# Tuning an antibody against a bacterial tautomerase family protein

The target is a tautomerase family protein from Alphaproteobacteria, possibly a single domain of it.

Target sequence: MKRTKDCVFIQITLNAGRSVEQKKQFYAEVAGSLHRRLGVRMEDVFINLVEVPKENWSFGNGDAQYAAP

The site centers on a helical face carrying Q22, Q25, F26 and E29, flanked by a strand with N15, a loop with R18, and the aromatic residues W57 and F59.

The binder is an antibody Fv, starting as: VH: QVQLPESGPRLVKPSETLSLTCSVSGESSGVYPYFWTWIRQHPGKGLEWIGNILSEGVKFYSPSLKTRLTISIDTSKNQFYLRLNSATAADTAVYYCARKIFEIISGFDFHFIMDVWGQGTTVTVSS VL: DIVMTQSPLSLPVTPGEPASISCRSSQSLSAGDDYSDVDWYLQKPGQSPQLLIYLSSNRFSGVPDRFSGSGSGTYFTLKISRVEAEDVGVYYCMQTQQLPYTFGQGTKVEIK

Folding the sequences together gives this model.
């Protein structure tokens, strides 16, 4: 894998639960959209997907809003 | 409104290539923003996903058809295509094209849905 | 490939009554805690399929609220709270977790 000086590095944080094949299509969609809309070469789009279990979110007030029953 | 008429020969002889065109109309941006999909419906049976294309470098094919299958796109014509080599009677079906769109739910989950379908075209593989 | 098995295959209904269609997958379709990778389609007579429900329980835009989806793991249900004459056709579940996408055999809903 070769990166250029013009590479775009994207970190995306999402809930866990996506399959490998869904992720492959997601990466393709992101890279393809950047290419179409902004002219970024697809080989210059680098994606780091961070998956978070719902209990690892806090949306303010120190609460675990997804973890509540 | 987006429309996706399918076209191509309705009769294909065994061993020949099945070729179909999906024409995309009603959107100003052309075909690149979405995954464009082929699905078929066998006589008296259910639906089968064939494959989809985002761009010439980004295609996903059904493993069972992969060795005979080519999906391609021509953005200048707003068309995408299905070619299925070495046709057999098992390829007799109604063929649909569909648009697959990307959605984010609640900001933290993603999914793809097939939100617009063509009207379908019947292809018969027979001698 | 993930196998989707629908039940029943034929469902005669009376207008105004509820209807329920089930779909079972050969492996878990869980998509985190809240969703499953199952979409539901209706194919009305002479028409192409149209999306009703996505990610097990989300109604697609313009779909009446009499349609609802639920389920988790390997078992999923589409419910129509009060069937109308326009609801006749073949209902399909489809898994979206893995390629190839795979469909159930269909459930034909018709007025008895």
């Amino acid at each position: 894998m070769k990166r250029t000086k013009d590479c775009v590095f994207i970190q995306i944080t999402l809930n866990a639960g996506r399959s490998v094949e869904q992720k492959k299509q997601f990466y393709a969609e992101v890279a393809g959209s950047l290419h179409r809309r902004l002219g970024v070469r697809m080989e210059d789009v680098f994606i780091n997907l961070v998956e978070v279990p719902k209990e690892n979110w806090s949306f303010g007030n120190g609460d675990a809003q997804y973890a509540a029953p | 409104q987006v429309q996706l008429p399918e076209s191509g020969p309705r009769l294909v002889k065994p061993s020949e290539t099945l070729s179909l065109t999906c024409s995309v109309s009603g959107e100003s941006s052309g075909v690149y923003p979405y995954f464009w999909t082929w699905i078929r419906q066998h006589p008296g049976k259910g639906l089968e996903w064939i494959g989809n294309i985002l761009s010439e470098g980004v295609k996903f094919y059904s493993p069972s058809l992969k060795t005979r299958l080519t999906i391609s796109i021509d953005t200048s014509k707003n068309q995408f295509y299905l070619r299925l080599n070495s046709a057999t009677a098992a390829d007799t079906a109604v063929y649909y094209c569909a648009r697959k769109i990307f959605e984010i739910i609640s900001g933290f989950d993603f999914h793809f849905i097939m939100d617009v379908w063509g009207q379908g075209t019947t292809v018969t593989v027979s001698s | 490939d993930i196998v989707m098995t629908q039940s029943p295959l034929s469902l005669p209904v009376t207008p105004g009554e509820p209807a329920s269609i089930s779909c079972r997958s050969s492996q878990s379709l869980s998509a985190g805690d809240d969703y499953s990778d199952v979409d539901w389609y209706l194919q009305k007579p002479g028409q192409s399929p149209q999306l009703l429900i996505y990610l097990s329980s989300n109604r697609f835009s313009g779909v009446p609220d009499r349609f609802s989806g639920s389920g988790s793991g390997t078992y999923f249900t589409l419910k129509i709270s009060r069937v109308e004459a326009e609801d006749v056709g073949v209902y399909y579940c489809m898994q979206t977790q893995q390629l190839p996408y795979t469909f159930g055999q269909g459930t034909k809903v018709e007025i008895k």

Binder residues are marked VH or VL and numbered sequentially along each chain; unmarked residues belong to the target. All structures and binding effects here are computed, not measured. Each trial is compared with the parent sequence, the best design up to that point.

## Trial 1: VH F60T and VH F108D

Q: How would VH F60T with VH F108D change the interaction with the target?

A: It is predicted to weaken it greatly. In the parent sequence, VH F60 (CDR-H2) rests on K24, Q25 and A28, while VH F108 (CDR-H3) covers W57 and F59 and pairs backbones with N15. The variant has no reliable pose, perhaps because two broad rings give way to small polar groups.

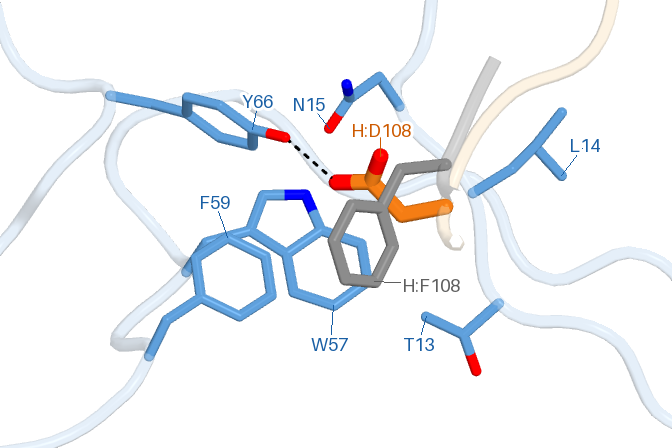
VH F108D near target N15, W57 and F59, with the old side chain gray, the new one orange and target residues blue. The close-ups each come from a single predicted structure, whose polar contacts are dashed; the text goes by what most predictions agree on, which may be fewer bonds.

## Trial 2: VL A31L, VL G32D and VL Q97L

Q: Do VL A31L, VL G32D and VL Q97L make this a weaker binder?

A: Yes, weaker in the prediction. The two CDR-L1 residues originally just graze the target around G17, and VL Q97 (CDR-L3) has a backbone hydrogen bond with S19. The variant cannot be placed confidently, so contacts don't explain the loss.

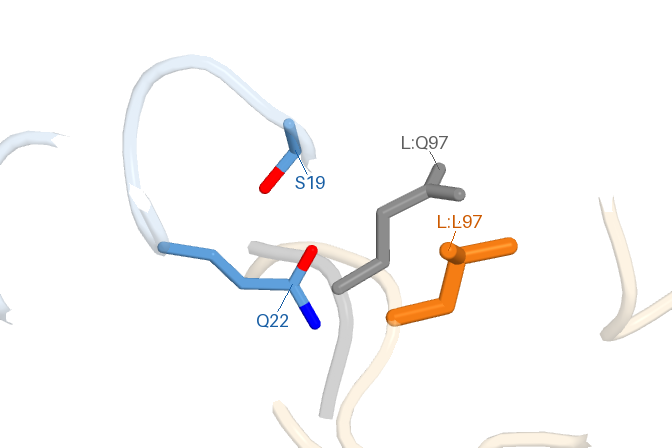
VL Q97L beside target S19 and Q22.

## Trial 3: VH Y32S, VH F60L and VH S106I

Q: Is the effect of VH Y32S, VH F60L and VH S106I on affinity enhancing, neutral or detrimental?

A: Strongly detrimental, as modelled. VH Y32 only brushes R36, as VH S106 does Y66, so losing the well-seated VH F60 ring is a plausible cause. No dependable pose emerges to support that.

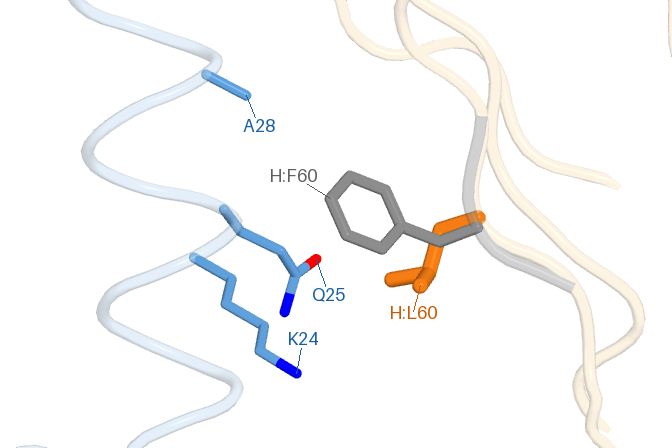
VH F60L laid onto the earlier design's pose, with target K24, Q25 and A28.

## Trial 4: VH G107S and VH F108M

Q: In your view, is VH G107S with VH F108M a gain or a loss for binding?

A: Seemingly a loss, by prediction. VH G107 lies at the fringe of L14, next to the VH F108 backbone bond with N15. Serine allows fewer backbone shapes than glycine and might disturb this turn, though the new pose is uncertain.

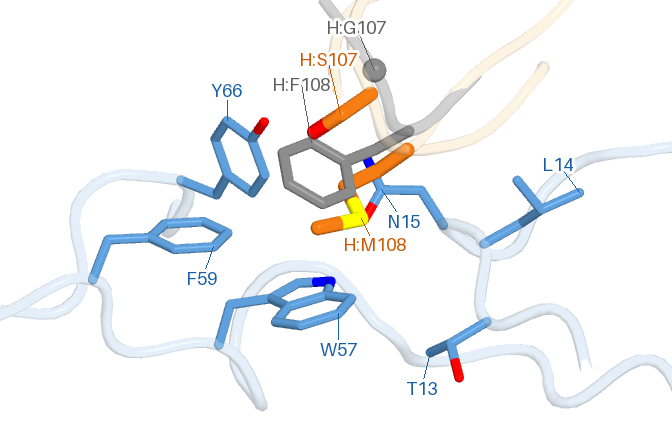
VH G107S and VH F108M near target L14, N15, W57 and F59.

## Trial 5: VH F35L and VH F108W

Q: Is my colleague right that VH F35L with VH F108W binds more poorly than the parent sequence?

A: The prediction sides with your colleague. VH F35 (CDR-H1) skims Q25, A28 and E29 before the change. Tryptophan offers W57 and F59 a larger ring, yet this combination yields no trustworthy pose.

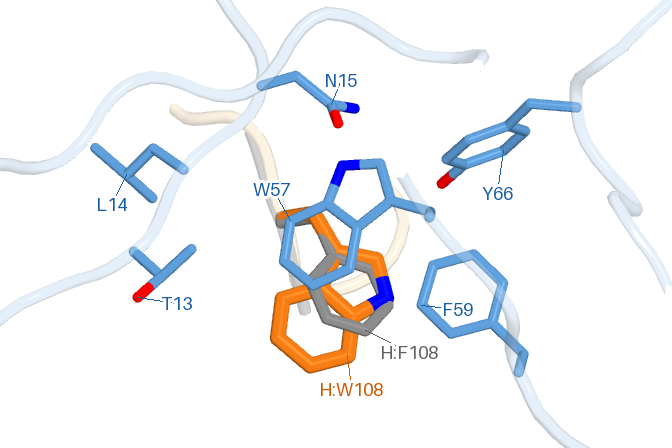
VH F108W near target N15, W57 and F59.

## Trial 6: VH V58L and VH F60H

Q: What would VH V58L and VH F60H do to the interaction?

A: They are expected to weaken it sharply. VH V58 originally sits against M42, and VH F60 against the helix. Histidine is smaller and more polar than phenylalanine and may cover the helix less well, but the new arrangement is unresolved.

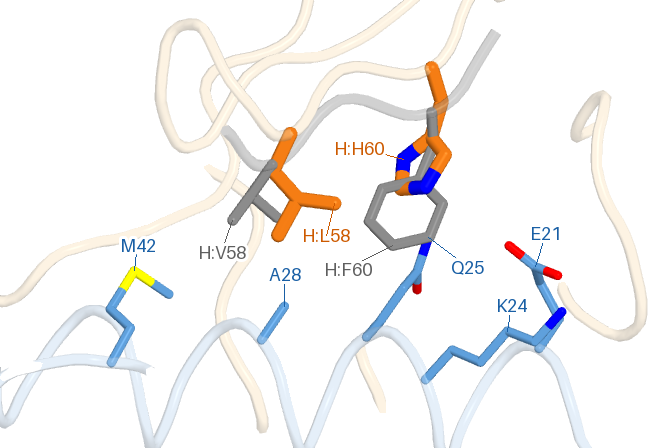
VH V58L and VH F60H with target K24, Q25, A28 and M42.

## Trial 7: VH F102M and VH F112L

Q: Do VH F102M and VH F112L weaken the binder?

A: Yes, as computed. Both CDR-H3 rings press on F26 and E29, and VH F112 also meets Q25. Removing both may leave this patch poorly filled, although no convincing pose is available to check.

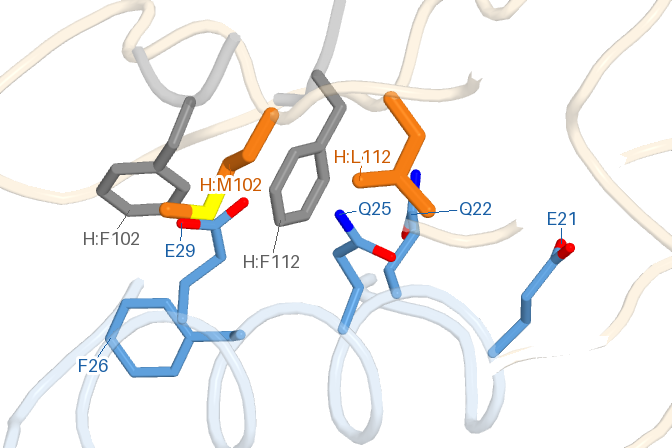
VH F102M and VH F112L facing target Q25, F26 and E29.

## Trial 8: VH F60Y and VL Y101F

Q: How would you classify VH F60Y with VL Y101F: enhancing, neutral or detrimental?

A: Detrimental to predicted affinity. One change adds a hydroxyl to the ring lying on K24, Q25 and A28; the other removes one at the edge of Q25. With no settled pose, the cause stays open.

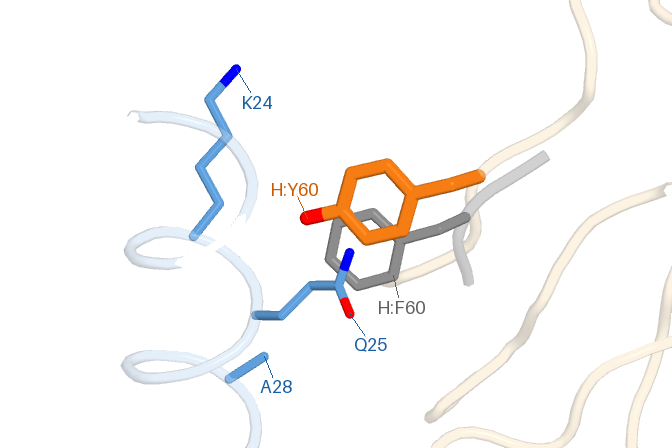
VH F60Y beside target K24, Q25 and A28.

## Trial 9: VH S29M and VL A31L

Q: Would you call VH S29M with VL A31L a gain or a loss?

A: A predicted gain, and both changes enter the parent sequence. Leucine at VL 31 lies against G17 and R18, which alanine hardly reached. VH M29 (CDR-H1) brushes R36, where serine had no steady contact. The unchanged VH E56 also gains packing on G32 and H35 and a hydrogen bond to H35.

The longer side chains may steady both ends of the interface. VL A31L was also in trial 2, so that loss probably involved its companions.

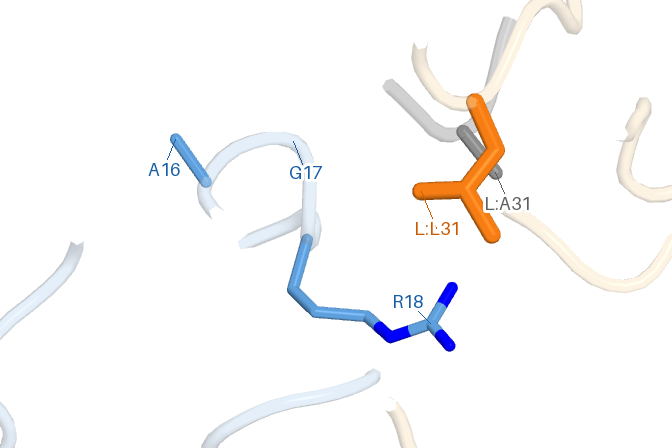
VL A31L beside target A16, G17 and R18.

## Trial 10: VH F102L, VH G107P and VH F108G

Q: My colleague thinks VH F102L, VH G107P and VH F108G together bind more poorly than the parent sequence. Do you agree?

A: No, they are predicted to bind more strongly, and all three carry forward. VH L102 keeps the contacts with F26 and E29. VH G108 gives up the packing on W57 and F59 but preserves the backbone bond to N15. VH P107, replacing a glycine with no steady contact, now meets F59 and forms backbone hydrogen bonds with N15 and Y66.

Elsewhere, VH S106 bonds to Y66, VH D109 forms a salt bridge with K54, and VH M29 gains a backbone bond with R36. Rigid proline beside flexible glycine may shape a better-fitting turn, though no change is tested alone.

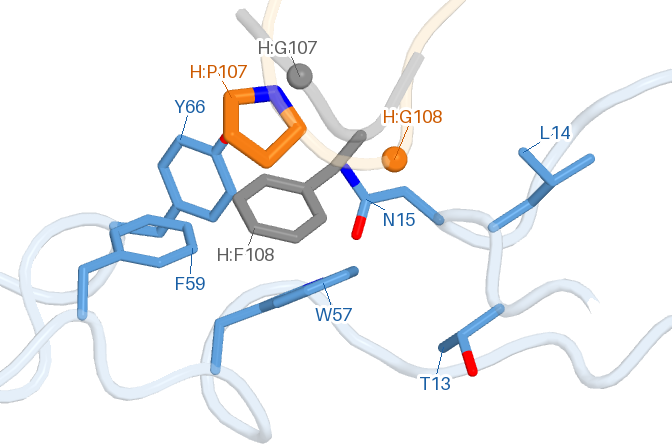
VH G107P and VH F108G with target N15, W57, F59 and Y66.

## Trial 11: VH L54D, VH P107Y and VL L31I

Q: How would VH L54D, VH P107Y and VL L31I alter the interaction?

A: They would weaken it, by prediction. VH Y107 and VL I31 retain their predecessors' contacts. VH L54 (CDR-H2) packed on A28 and E29, whereas aspartate scarcely reaches A28 and may be repelled by E29. The contacts of VH M29 with R36 and VL L99 with Q25 also lapse.

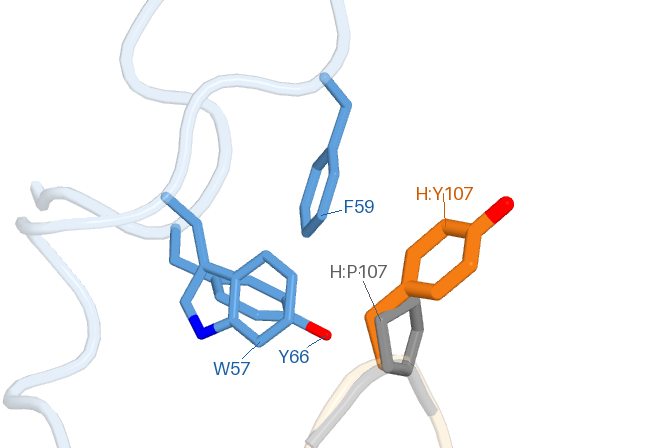
VH P107Y near target W57, F59 and Y66.

## Trial 12: VH F60Y and VH L102G

Q: Do VH F60Y and VH L102G make this a weaker binder?

A: Yes, far weaker as modelled. VH Y60 stays on Q25 but trades packing on K24 for a hydrogen bond to its backbone. VH G102 loses F26 and only grazes E29. Glycine probably leaves a gap that leucine or phenylalanine fills.

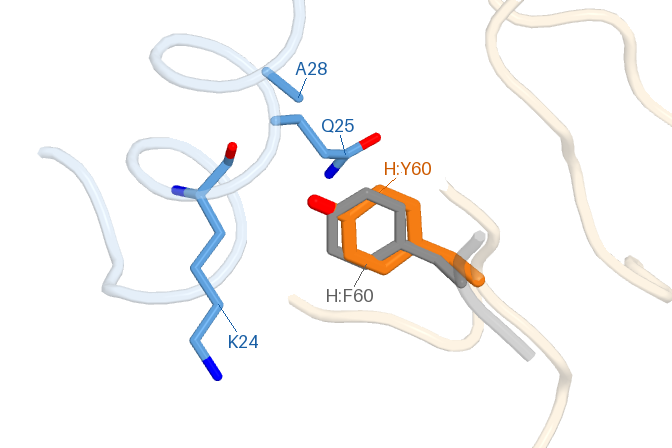
VH F60Y with target K24, Q25 and A28.

## Trial 13: VH F35Y and VL L99M

Q: Are VH F35Y and VL L99M together enhancing, neutral or detrimental?

A: Highly detrimental to computed affinity. VH Y35 keeps its packing on Q25 and adds a hydrogen bond to that backbone. VL M99 (CDR-L3) stays on E21 and gains a backbone bond there, but leaves Q25. VL Y101 also bonds to Q25.

The contacts hardly explain so large a drop. Polar groups must shed water to pair up, so extra bonds need not pay.

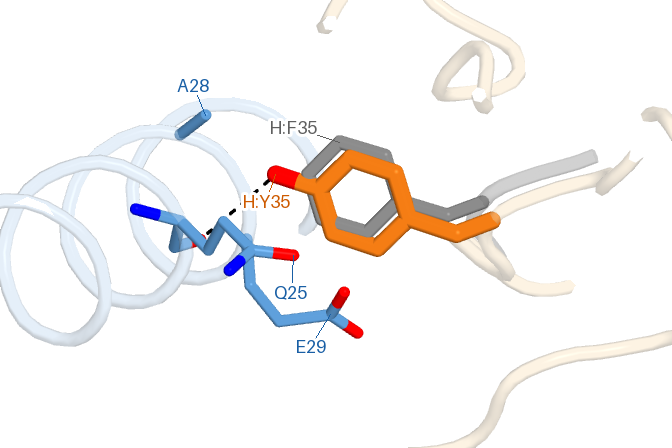
VH F35Y near target Q25, A28 and E29.

## Trial 14: VL L31E and VL L99K

Q: Would you kindly judge VL L31E with VL L99K: gain or loss?

A: A large predicted loss. VL E31 abandons R18 and only skims G17, while VL K99 keeps E21 but loses Q25. Neither forms a salt bridge, despite opposite charges nearby, so nonpolar packing seems more useful here.

VH D109 also loses its R18 salt bridge and N15 packing, and VH P33 leaves G32. New packing by VH S106 on Y66 and VL Y35 on N15 and A16 does not compensate.

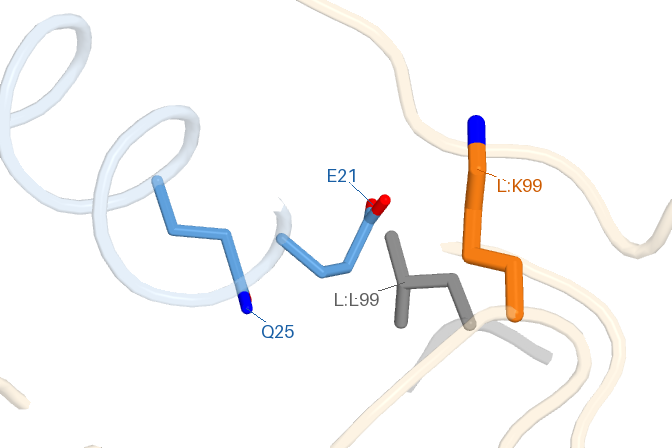
VL L99K beside target E21 and Q25.

## Trial 15: VH S55R and VH P107A

Q: Is it true, as my colleague thinks, that VH S55R with VH P107A binds more poorly than the parent sequence?

A: Yes, much more poorly in the prediction. VH S55 merely brushed R36; arginine reaches H35 and M42 and hydrogen-bonds to H35. However, VH E56 loses its hold on G32 and H35, suggesting displacement. VH A107 keeps proline's contacts, though perhaps not its rigidity.

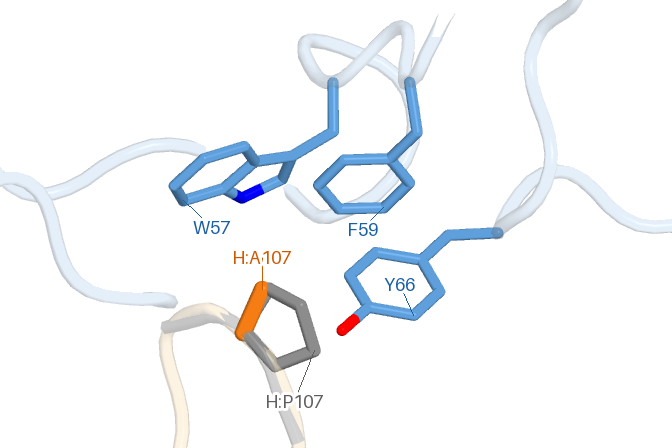
VH P107A near target W57, F59 and Y66.

## Trial 16: VH G30S and VH P33A

Q: How would VH G30S and VH P33A change the interaction?

A: They likely wouldn't, as predicted binding is about the same. VH positions 29 and 30 lose their backbone bonds with R36, and VH A33 keeps G32 but leaves S33. These CDR-H1 contacts seem to matter little. The parent sequence stays.

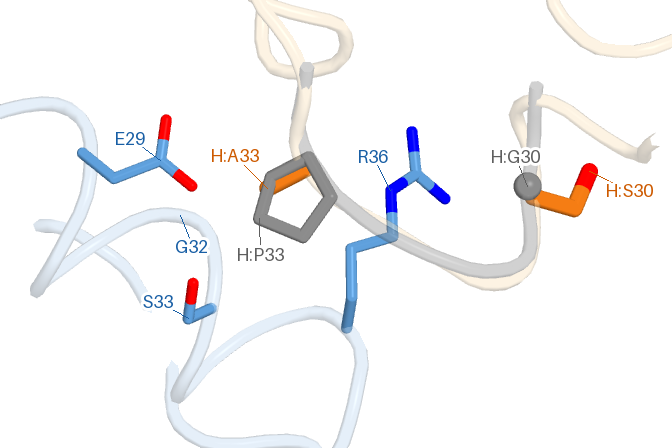
VH G30S and VH P33A with target G32, S33 and R36.

## Trial 17: VH S55Y and VH F60T

Q: Do VH S55Y and VH F60T weaken the binder?

A: Yes, severely, as computed. VH T60 loses the packing on K24 and Q25 and just grazes E21. VH Y55 does no more at R36 than serine did. Although VL Y101 gains a bond to Q25, VH E56 again leaves G32 and H35, hinting that bulk at VH 55 crowds it out.

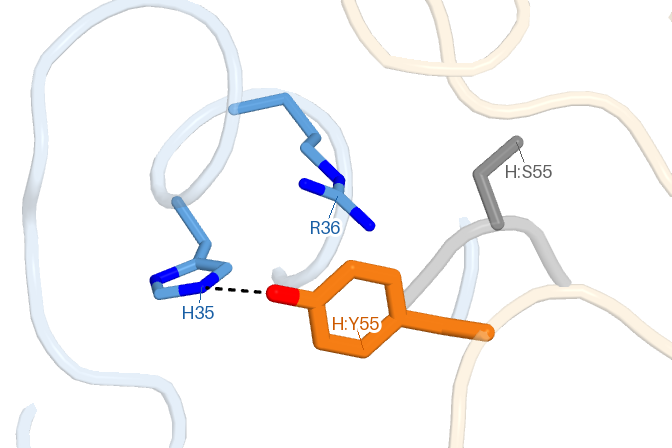
VH S55Y near target H35 and R36.

## Trial 18: VH N52F, VH L54I and VL D37E

Q: Would you classify VH N52F, VH L54I and VL D37E together as enhancing, neutral or detrimental?

A: Detrimental, by prediction. VH F52 packs on Q25, which asparagine only brushed, and VL E37 preserves the hydrogen bond to Q22. VH F35 and VH F60 gain A28, and VL Y101 bonds to Q25.

However, VH I54 keeps only A28, losing E29, while VH L102 leaves F26 and VL L99 leaves Q25. The new packing may come at the expense of a better existing fit.

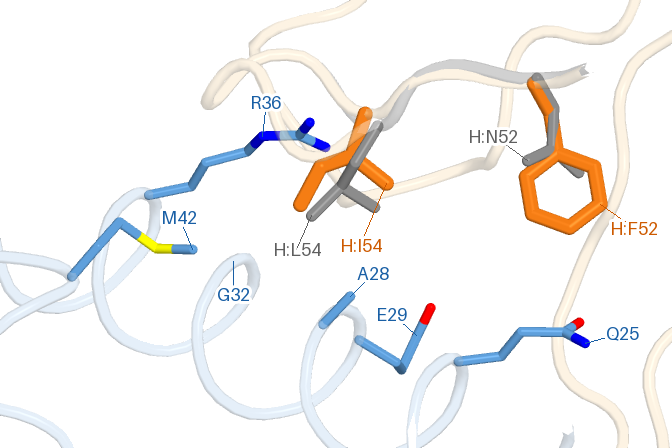
VH N52F and VH L54I with target Q25, A28 and E29.

## The best design

The best design comes from trial 10 and carries VH S29M, VH F102L, VH G107P, VH F108G and VL A31L. It is predicted to bind far better than the starting antibody, with a moderately confident interface.

Final sequences: VH: QVQLPESGPRLVKPSETLSLTCSVSGESMGVYPYFWTWIRQHPGKGLEWIGNILSEGVKFYSPSLKTRLTISIDTSKNQFYLRLNSATAADTAVYYCARKILEIISPGDFHFIMDVWGQGTTVTVSS VL: DIVMTQSPLSLPVTPGEPASISCRSSQSLSLGDDYSDVDWYLQKPGQSPQLLIYLSSNRFSGVPDRFSGSGSGTYFTLKISRVEAEDVGVYYCMQTQQLPYTFGQGTKVEIK

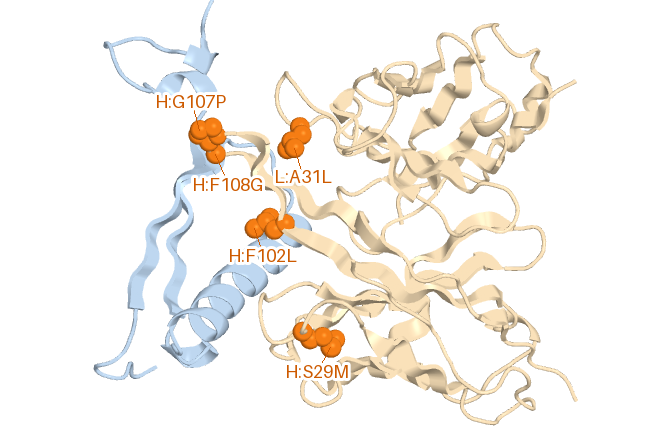
The final complex, with the target pale blue, the binder pale orange and side chains that differ from the start as orange spheres.

## What this target wants

Every trial combines changes, so preferences at single positions are inferences.

The predictions favor nonpolar cover over the helix: phenylalanine at VH 60 on K24 and Q25, leucine at VH 54 on A28 and E29, and leucine at VL 99 on E21 and Q25. Around F26, they favor a substantial hydrophobic side chain at VH 102, alongside VH F112 and the untested VH F110. Leucine at VL 31 suits G17 and R18.

At N15, F59 and Y66, loop shape appears to count for more than ring size, with proline and glycine favored at VH 107 and 108. The best design's polar anchors include VH D109 with R18 and K54, VH E56 with H35 and R36, VH K100 with Q25, and VL D37 with Q22.

The predictions argue against replacing VH F60, stripping the side chain from VH 102, adding bulk at VH 55, or putting charges at VH 54, VL 31 or VL 99. Throughout, they favor keeping the existing packing over trading it for another hydrogen bond.